The target is the GrdX protein from Proteinivoraceae.

Target sequence: MLVITNNCMVEEHCYNRKITIIKVETLMEVLIKGRDLVHKNYNLLNHPLCTSIKPYPNLYKTILLEEGERVDFASVNLIENAIGVAKKFAEREMVALSNDVLKDYQLIDYGVFLETIK

Starting minibinder sequence: SRDEFDKEFLKALKRFLEDFSGADDLELALEVLVNMYKVFSKREGSSPAEKEYKRLFLEQIKIIAKKLQ

This is the structural model for those sequences.
Amino acid sequence: MLVITNNCMVEEHCYNRKITIIKVETLMEVLIKGRDLVHKNYNLLNHPLCTSIKPYPNLYKTILLEEGERVDFASVNLIENAIGVAKKFAEREMVALSNDVLKDYQLIDYGVFLETIK
Amino acid sequence: SRDEFDKEFLKALKRFLEDFSGADDLELALEVLVNMYKVFSKREGSSPAEKEYKRLFLEQIKIIAKKLQ
């Protein structure tokens, strides 16, 4: 299992459990790195749109992958759709998010990650 | 502790979902909620905290599905 995230709570968990991780800075970087690996025969283990539903950008994203033998077209379709959604949110007028909202997004991304890996 | 995490996650989730109905793209919101619900629904015999997470997801799914009709 390989984890790509911009969420430091997920990063800390992976470090403590010796889970292979790629830490990046932005949500878009998570998705682009994920797309690169999908084209290198990695399969998505979770839905990359999880938590991406508010009218302003969710700044946190965690995706999980496993190495496969060939390109998984289901993974390609999921990651491309997620990138398209992320681009639409990036084009919207920026709204300043409070620290409380950012912490909620971070905690929700982490909580969904924890439930996913059970 | 795990109990303290569950309390904070539940509070964050309630706030997150209360603002959820204001989503501009209701079809996307429904897709995401259904996927989150599936993550928390993989196991039988859920804890009280997990039962509450599932209830909150299902309630919002019903609200958004009704709006799409």
């Amino acid at each position: 299992m390989l984890v790509i995230t911009n969420n430091c709570m997920v990063e800390e968990h992976c470090y403590n459990r010796k889970i292979t991780i790629i830490k990046v800075e932005t949500l878009m970087e998570v998705l682009i790195k994920g797309r690169d690996l999908v084209h290198k025969n990695y399969n998505l283990l979770n839905h990359p749109l999880c938590t991406s539903i508010k009218p302003y950008p969710n700044l946190y994203k965690t995706i999980l992958l496993e190495e496969g033998e060939r390109v998984d077209f289901a993974s390609v379709n999921l990651i491309e759709n997620a990138i398209g959604v992320a681009k639409k949110f990036a084009e919207r007028e920026m709204v300043a998010l409070s620290n409380d909202v950012l912490k909620d997004y971070q905690l929700i991304d982490y909580g969904v990650f924890l439930e996913t890996i059970k | 502790s795990r109990d303290e995490f569950d309390k904070e996650f539940l509070k964050a989730l309630k706030r997150f979902l209360e603002d959820f109905s204001g989503a501009d793209d209701l079809e996307l919101a429904l897709e995401v909620l259904v996927n989150m619900y599936k993550v928390f629904s993989k196991r039988e015999g859920s804890s009280p905290a997990e039962k509450e997470y599932k209830r909150l997801f299902l309630e919002q799914i019903k609200i958004i599905a009704k709006k799409l009709q």

All structures and binding effects described here are computational predictions, with no experimental measurement behind them.

What happens when the starting binder, our first reference, receives R15Y/F20Y/A29S?

Result: The variant is predicted to bind far more weakly and is set aside. In the reference, binder Arg15 forms a salt bridge with target Asp104, while binder Phe20 and Ala29 rest against target Ile53. Tyrosine cannot supply the charge for that bridge, and the other mutations put hydroxyl groups beside a hydrophobic side chain. Any of these could matter, but the variant cannot be placed reliably on the target, so its contacts are unknown.

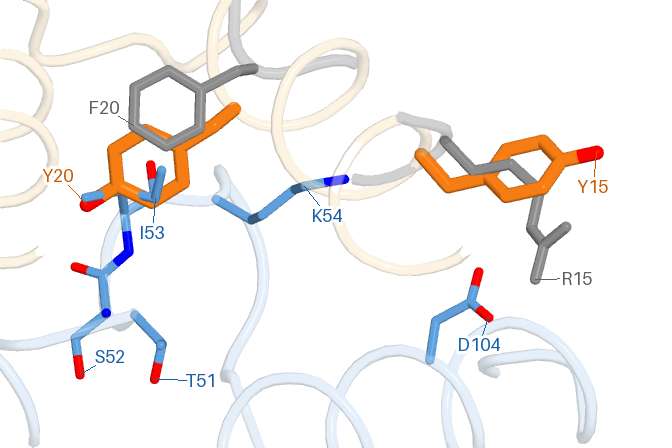
R15Y and F20Y near target Asp104 and Ile53, with the variant overlaid on the earlier pose, old side chains in gray, new ones in orange and target residues in blue. The close-ups each come from a single predicted structure, whose polar contacts are dashed; only those that persist from model to model count as bonds in the text.

How does L13R/L28M/E31D affect the same reference?

Result: Predicted affinity decreases sharply, and the reference stays. Originally, binder Leu13 grazes target Ile108, Leu28 lies against target Val85, and Glu31 hydrogen-bonds to target His47. Again the model finds no dependable binding arrangement. A charge near Ile108 or the shorter reach of aspartate might be responsible, but the mutations cannot be judged separately.

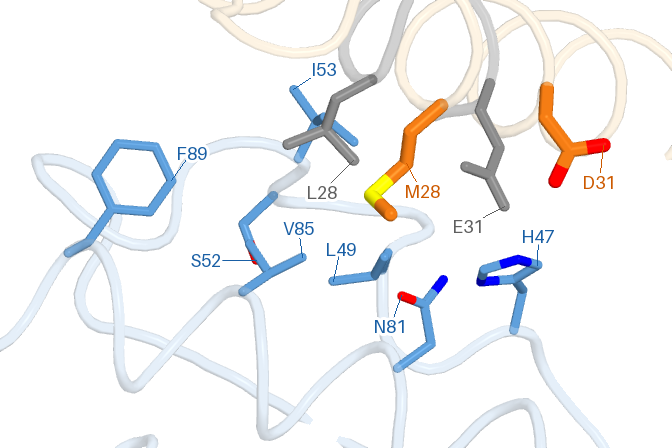
L28M and E31D with target His47, Leu49, Val85 and Phe89.

What does V39K do in the binder's second helix?

Result: The modelled interaction gets much weaker, so the mutation is dropped. Binder Val39 sits against target Glu115, which might seem a natural partner for lysine. Lys39 instead hydrogen-bonds to the backbone of target Leu45 and touches Asn46 and Thr116. Despite some gains around target His47 and Leu49, binder Phe16 loses target Ile53 and Tyr105, and binder Leu28 loses target Val85. The long side chain may shift the binder at the expense of hydrophobic packing.

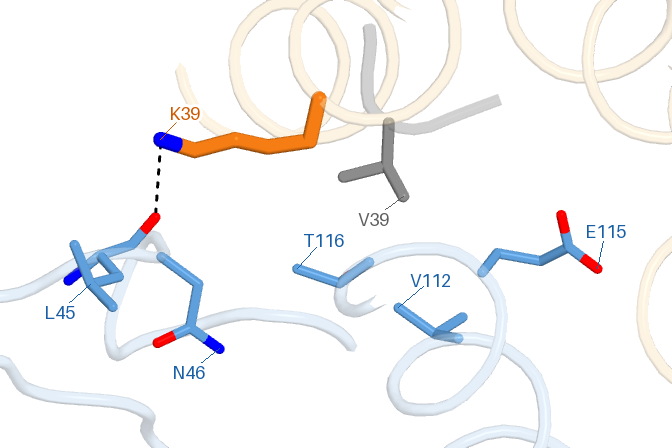
V39K with target Leu45, Asn46, Glu115 and Thr116.

What is the effect of E31M/N35E/E50R?

Result: This variant is predicted to bind more tightly and becomes the reference. At binder position 31, a hydrogen bond to target His47 gives way to methionine packing against His47 and Leu49. Binder Glu35 keeps the contact with His47 that asparagine had, without its hydrogen bond. In the third helix, binder Glu50 was paired with target Lys118 but close to the like-charged Glu115; Arg50 reverses this, bridging to Glu115 while lying near Lys118. Added nonpolar contact and the new charge pairing are both plausible contributors.

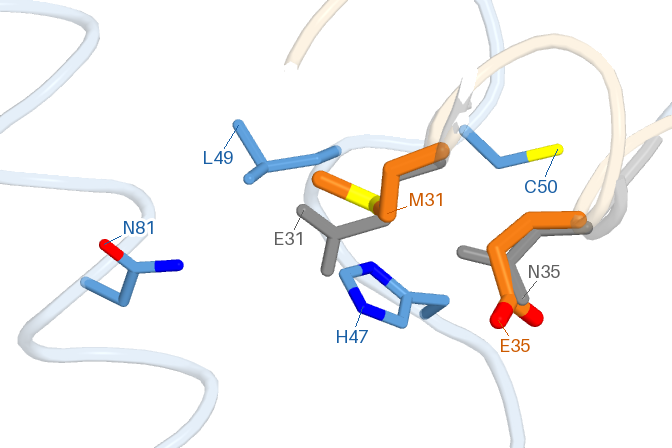
E31M and N35E beside target His47, Leu49 and Cys50.

Does V34E, also in the second helix, make a difference?

Result: Predicted affinity is essentially unchanged, and the reference keeps Val34. Neither valine nor glutamate at this binder position has a lasting contact with the target, which probably explains why the charge is tolerated.

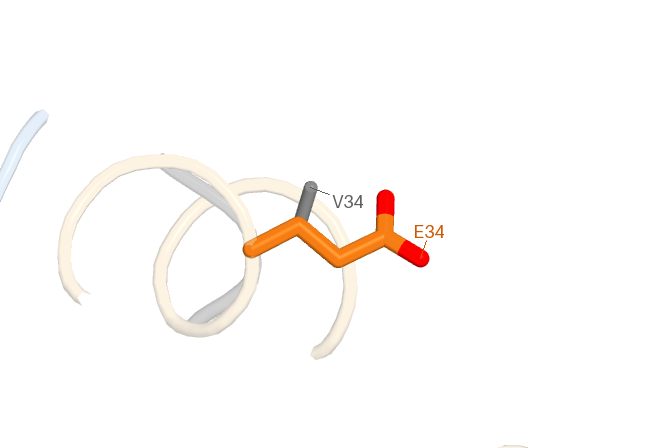
V34E, with no target residue near enough to be drawn.

How does the binder respond to V32R?

Result: The mutation is predicted to be harmful and is not kept. Binder Val32 nestles against Thr51 and Ser52 in a target loop. Arginine reaches more of that loop, touching Leu49, Cys50, Ser52 and Ile53 and hydrogen-bonding to the backbone of Leu49 and Ser52. These bonds may not repay the cost of drawing a bulky, charged group out of water.

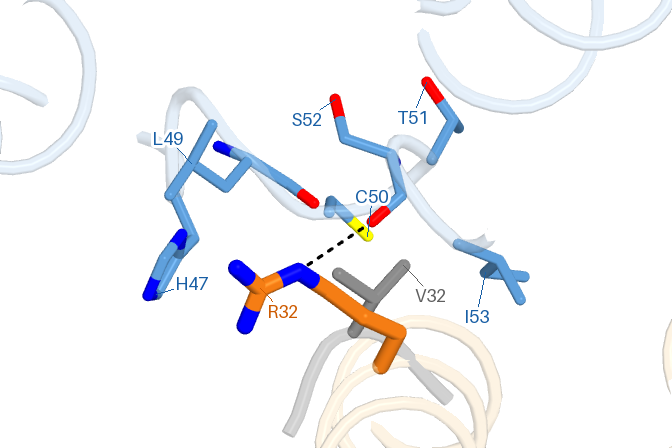
V32R against the target loop from Leu49 to Ile53.

What follows from E8P/D24E/D25K?

Result: The modelled interaction gets weaker, leaving the reference in place. Binder position 8 only brushes target Leu107 before and after, and Glu24 preserves the salt bridge that Asp24 makes with target Arg92. Binder Asp25 had no stable partner, whereas Lys25 approaches the like-charged target Lys88. That repulsion could hurt, as could a proline disrupting the first helix.

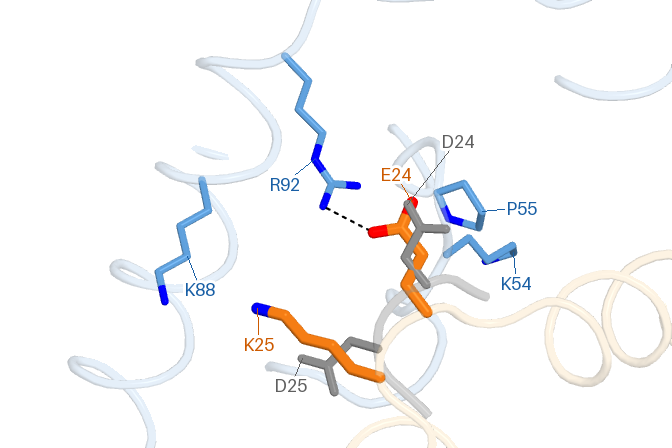
D24E and D25K near target Lys54, Lys88 and Arg92.

How does A23D/L28W/V32T fare?

Result: Predicted affinity decreases, and the variant is discarded. Binder position 23 loses its faint contact with target Lys54, and Thr32 touches target Ser52 and Ile53 where valine touched Thr51 and Ser52. Binder Leu28 only skimmed the target, but Trp28 presses against Leu49, Ser52, Ile53 and Val85 and hydrogen-bonds to the Ser52 backbone. Meanwhile, binder Ala12 and Leu13 lose target Ile108, and binder Phe16 loses target Thr51. The gains around the large ring may come at the first helix's expense, though no mutation is isolated here.

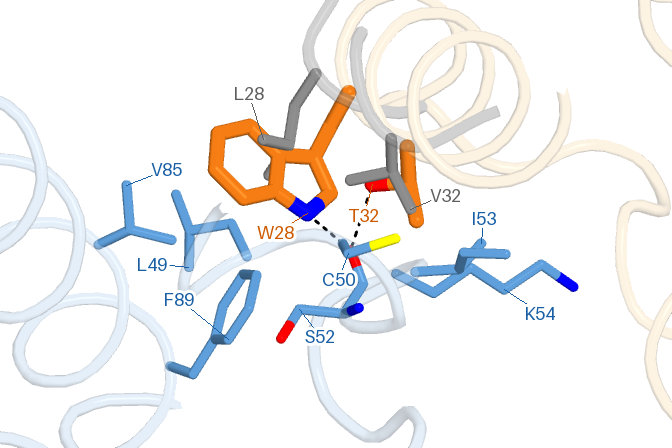
L28W and V32T with target Leu49, Ser52, Ile53 and Val85.

What about D25V alone, in the loop between the binder's first two helices?

Result: The variant is predicted to bind more weakly, so Asp25 stays. Neither residue touches the target consistently, and the contacts offer no explanation. Aspartate may suit the shape of the binder's loop better than valine does.

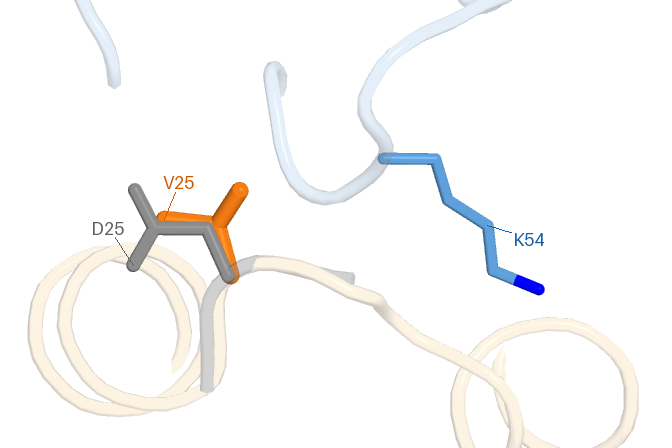
D25V with target Lys54.

What does D3E/F40Y do to the reference?

Result: Predicted affinity increases, and both mutations are carried forward. Binder position 3 stays clear of the target with either acid. Binder Phe40 lay against target Val112 and Glu115; Tyr40 retains Glu115 and adds a hydrogen bond to the backbone of target Gly111. A hydroxyl that finds a backbone partner is the likelier source of the gain, although F40Y is not tested alone.

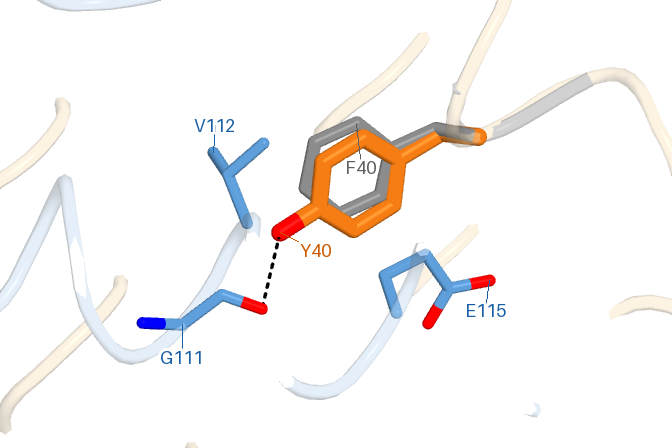
F40Y with target Gly111, Val112 and Glu115.

How does L13F play out in the first helix?

Result: The modelled interaction becomes far weaker, and Leu13 is retained. Both side chains contact target Ile108. With phenylalanine, however, binder Tyr40 loses its hydrogen bond to target Gly111, and binder Arg43 comes near the like-charged target Lys118. The larger ring may disturb how the binder's helices sit together, affecting contacts some distance away.

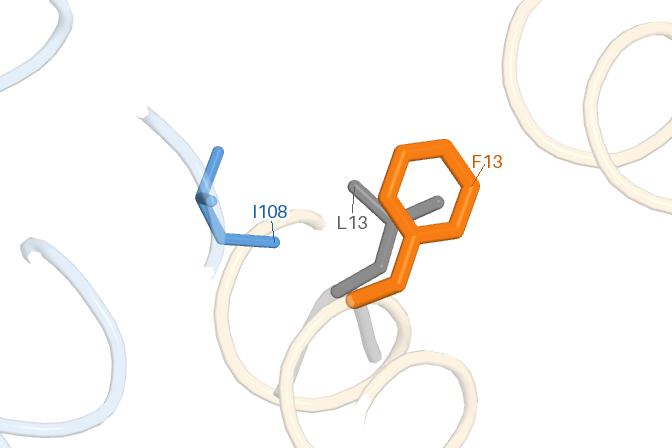
L13F beside target Ile108.

What happens with V32A?

Result: The mutation is predicted to be harmless, but brings no clear gain and is not adopted. In the current reference, binder Val32 touches target Thr51 and Ile53; alanine keeps only Ile53. New packing of binder Asp24 against target Arg92, and of binder Val39 against target Thr116, may compensate. Position 32 appears to accept a smaller side chain more readily than arginine.

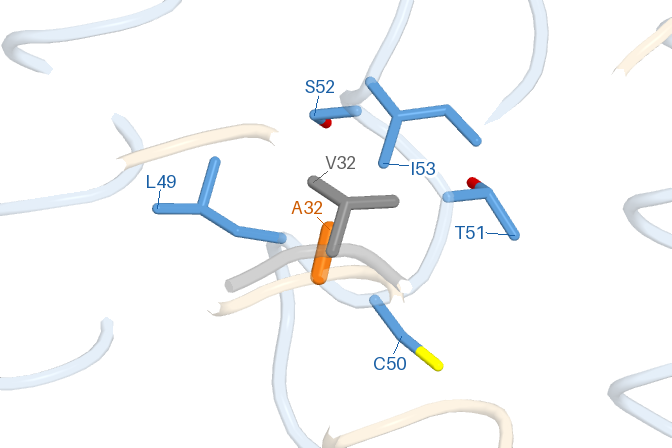
V32A with target Thr51, Ile53 and their loop neighbours.

How does the combination E8K/L13F/L58K behave?

Result: It is predicted to bind much more weakly, and the reference stands. Binder Lys8 grazes target Leu107 as glutamate did, position 58 remains away from the target, and Phe13 contacts target Ile108 as leucine did. Some packing is gained elsewhere, but the bond from binder Tyr40 to target Gly111 disappears again. Since L13F alone causes a large predicted loss, it could account for this one too.

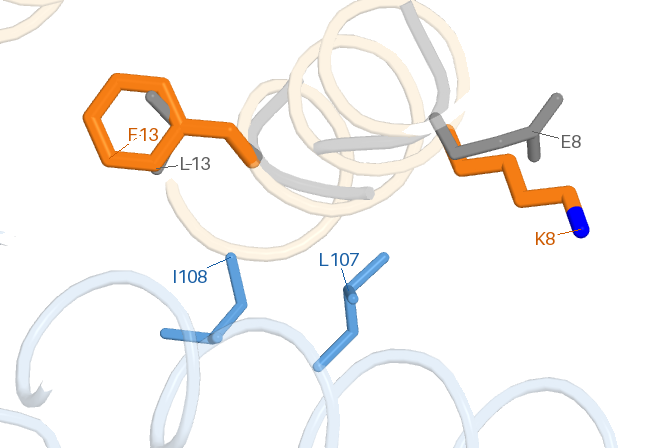
L13F and E8K with target Ile108 and Leu107.

What does F20A change?

Result: The modelled interaction gets stronger, making this variant the reference. Binder Ala20 still reaches target Ile53, as phenylalanine did. In addition, binder Ala12 now packs against target Leu107, and binder Arg15 against target Val101 and Asp104. Removing the ring probably lets the first helix settle closer to the target.

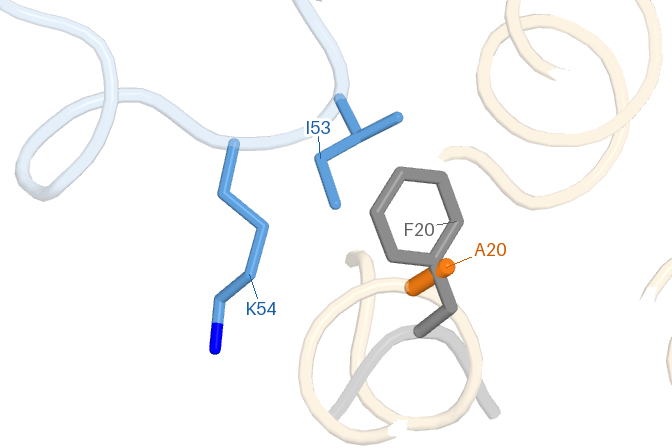
F20A beside target Ile53 and Lys54.

What is the outcome of R15Y/V32I?

Result: The pair is predicted to be harmful and is left out. Binder Tyr15 keeps arginine's contact with target Val101 but gives up both the packing and the salt bridge with Asp104. Binder Ile32 adds target Leu49 to valine's contacts with Cys50 through Ile53. Elsewhere, binder Met31 loses Leu49, Leu28 loses target Phe89, and Ala12 loses target Leu107. The missing bridge and crowding at the loop are both possible causes.

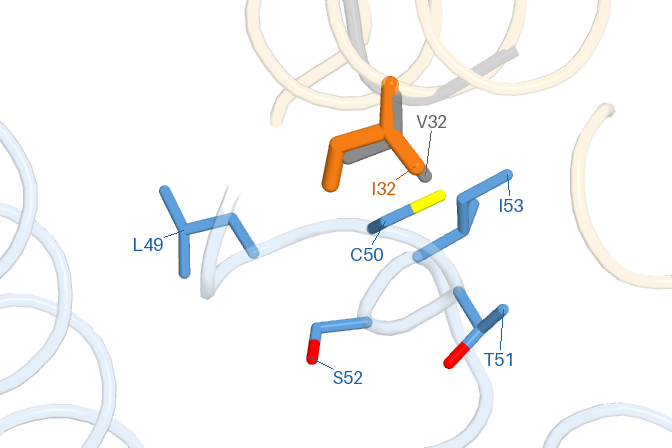
V32I against the target loop from Leu49 to Ile53.

How does F5W compare with the reference?

Result: Predicted affinity stays about the same, so Phe5 remains. This binder residue lies against target Leu107, Tyr110 and Leu114. Tryptophan keeps Leu107 and Tyr110 and trades Leu114 for Gly111, suggesting that either aromatic ring can cover this patch.

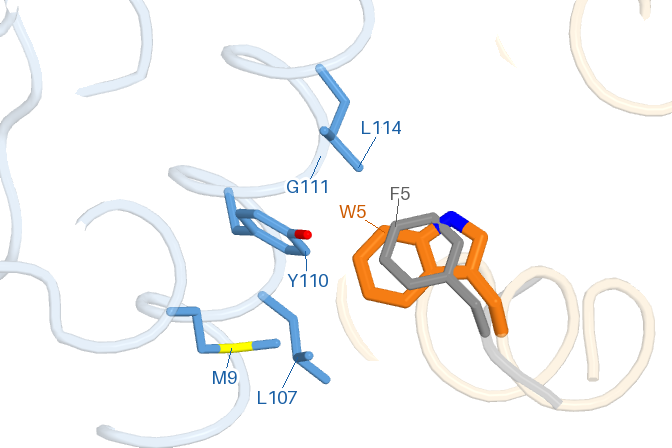
F5W with target Leu107, Tyr110, Gly111 and Leu114.

The best design overall carries D3E/F20A/E31M/N35E/F40Y/E50R. It is predicted to bind far more tightly than the starting binder, and its interface is modelled with confidence.

Final sequence: SREEFDKEFLKALKRFLEDASGADDLELALMVLVEMYKVYSKREGSSPARKEYKRLFLEQIKIIAKKLQ

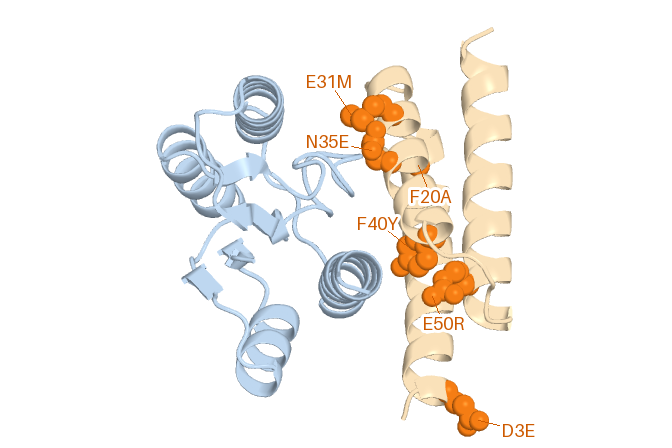
The whole final complex, with the target in pale blue, the binder in pale orange and side chains that differ from the start as orange spheres.

For this target, the predictions favor a hydrophobic face on the binder's first helix: an aromatic at position 5, with Phe9, Ala12, Leu13 and Phe16, covering the target helix around Leu107 and Ile108. Near the target loop from His47 to Ile53, they favor small, nonpolar binder residues, with alanine at 20 and valine or alanine at 32. The favored design also has Ala29 against that loop and the flexible Met31 on target His47 and Leu49.

Its polar contacts each have a definite partner. Binder Arg15, Asp24 and Arg50 pair with target Asp104, Arg92 and Glu115, respectively, while binder Asp19 hydrogen-bonds to target Tyr105 and binder Tyr40 to the backbone of target Gly111. None of these is tested in isolation.

The predictions argue against phenylalanine at binder position 13, arginine at 32, lysine at 39 and valine at 25, and both variants containing Tyr15 also have lower predicted affinity. Extra contacts from a larger side chain are a poor guide here, since they often come with the loss of packing or a hydrogen bond elsewhere.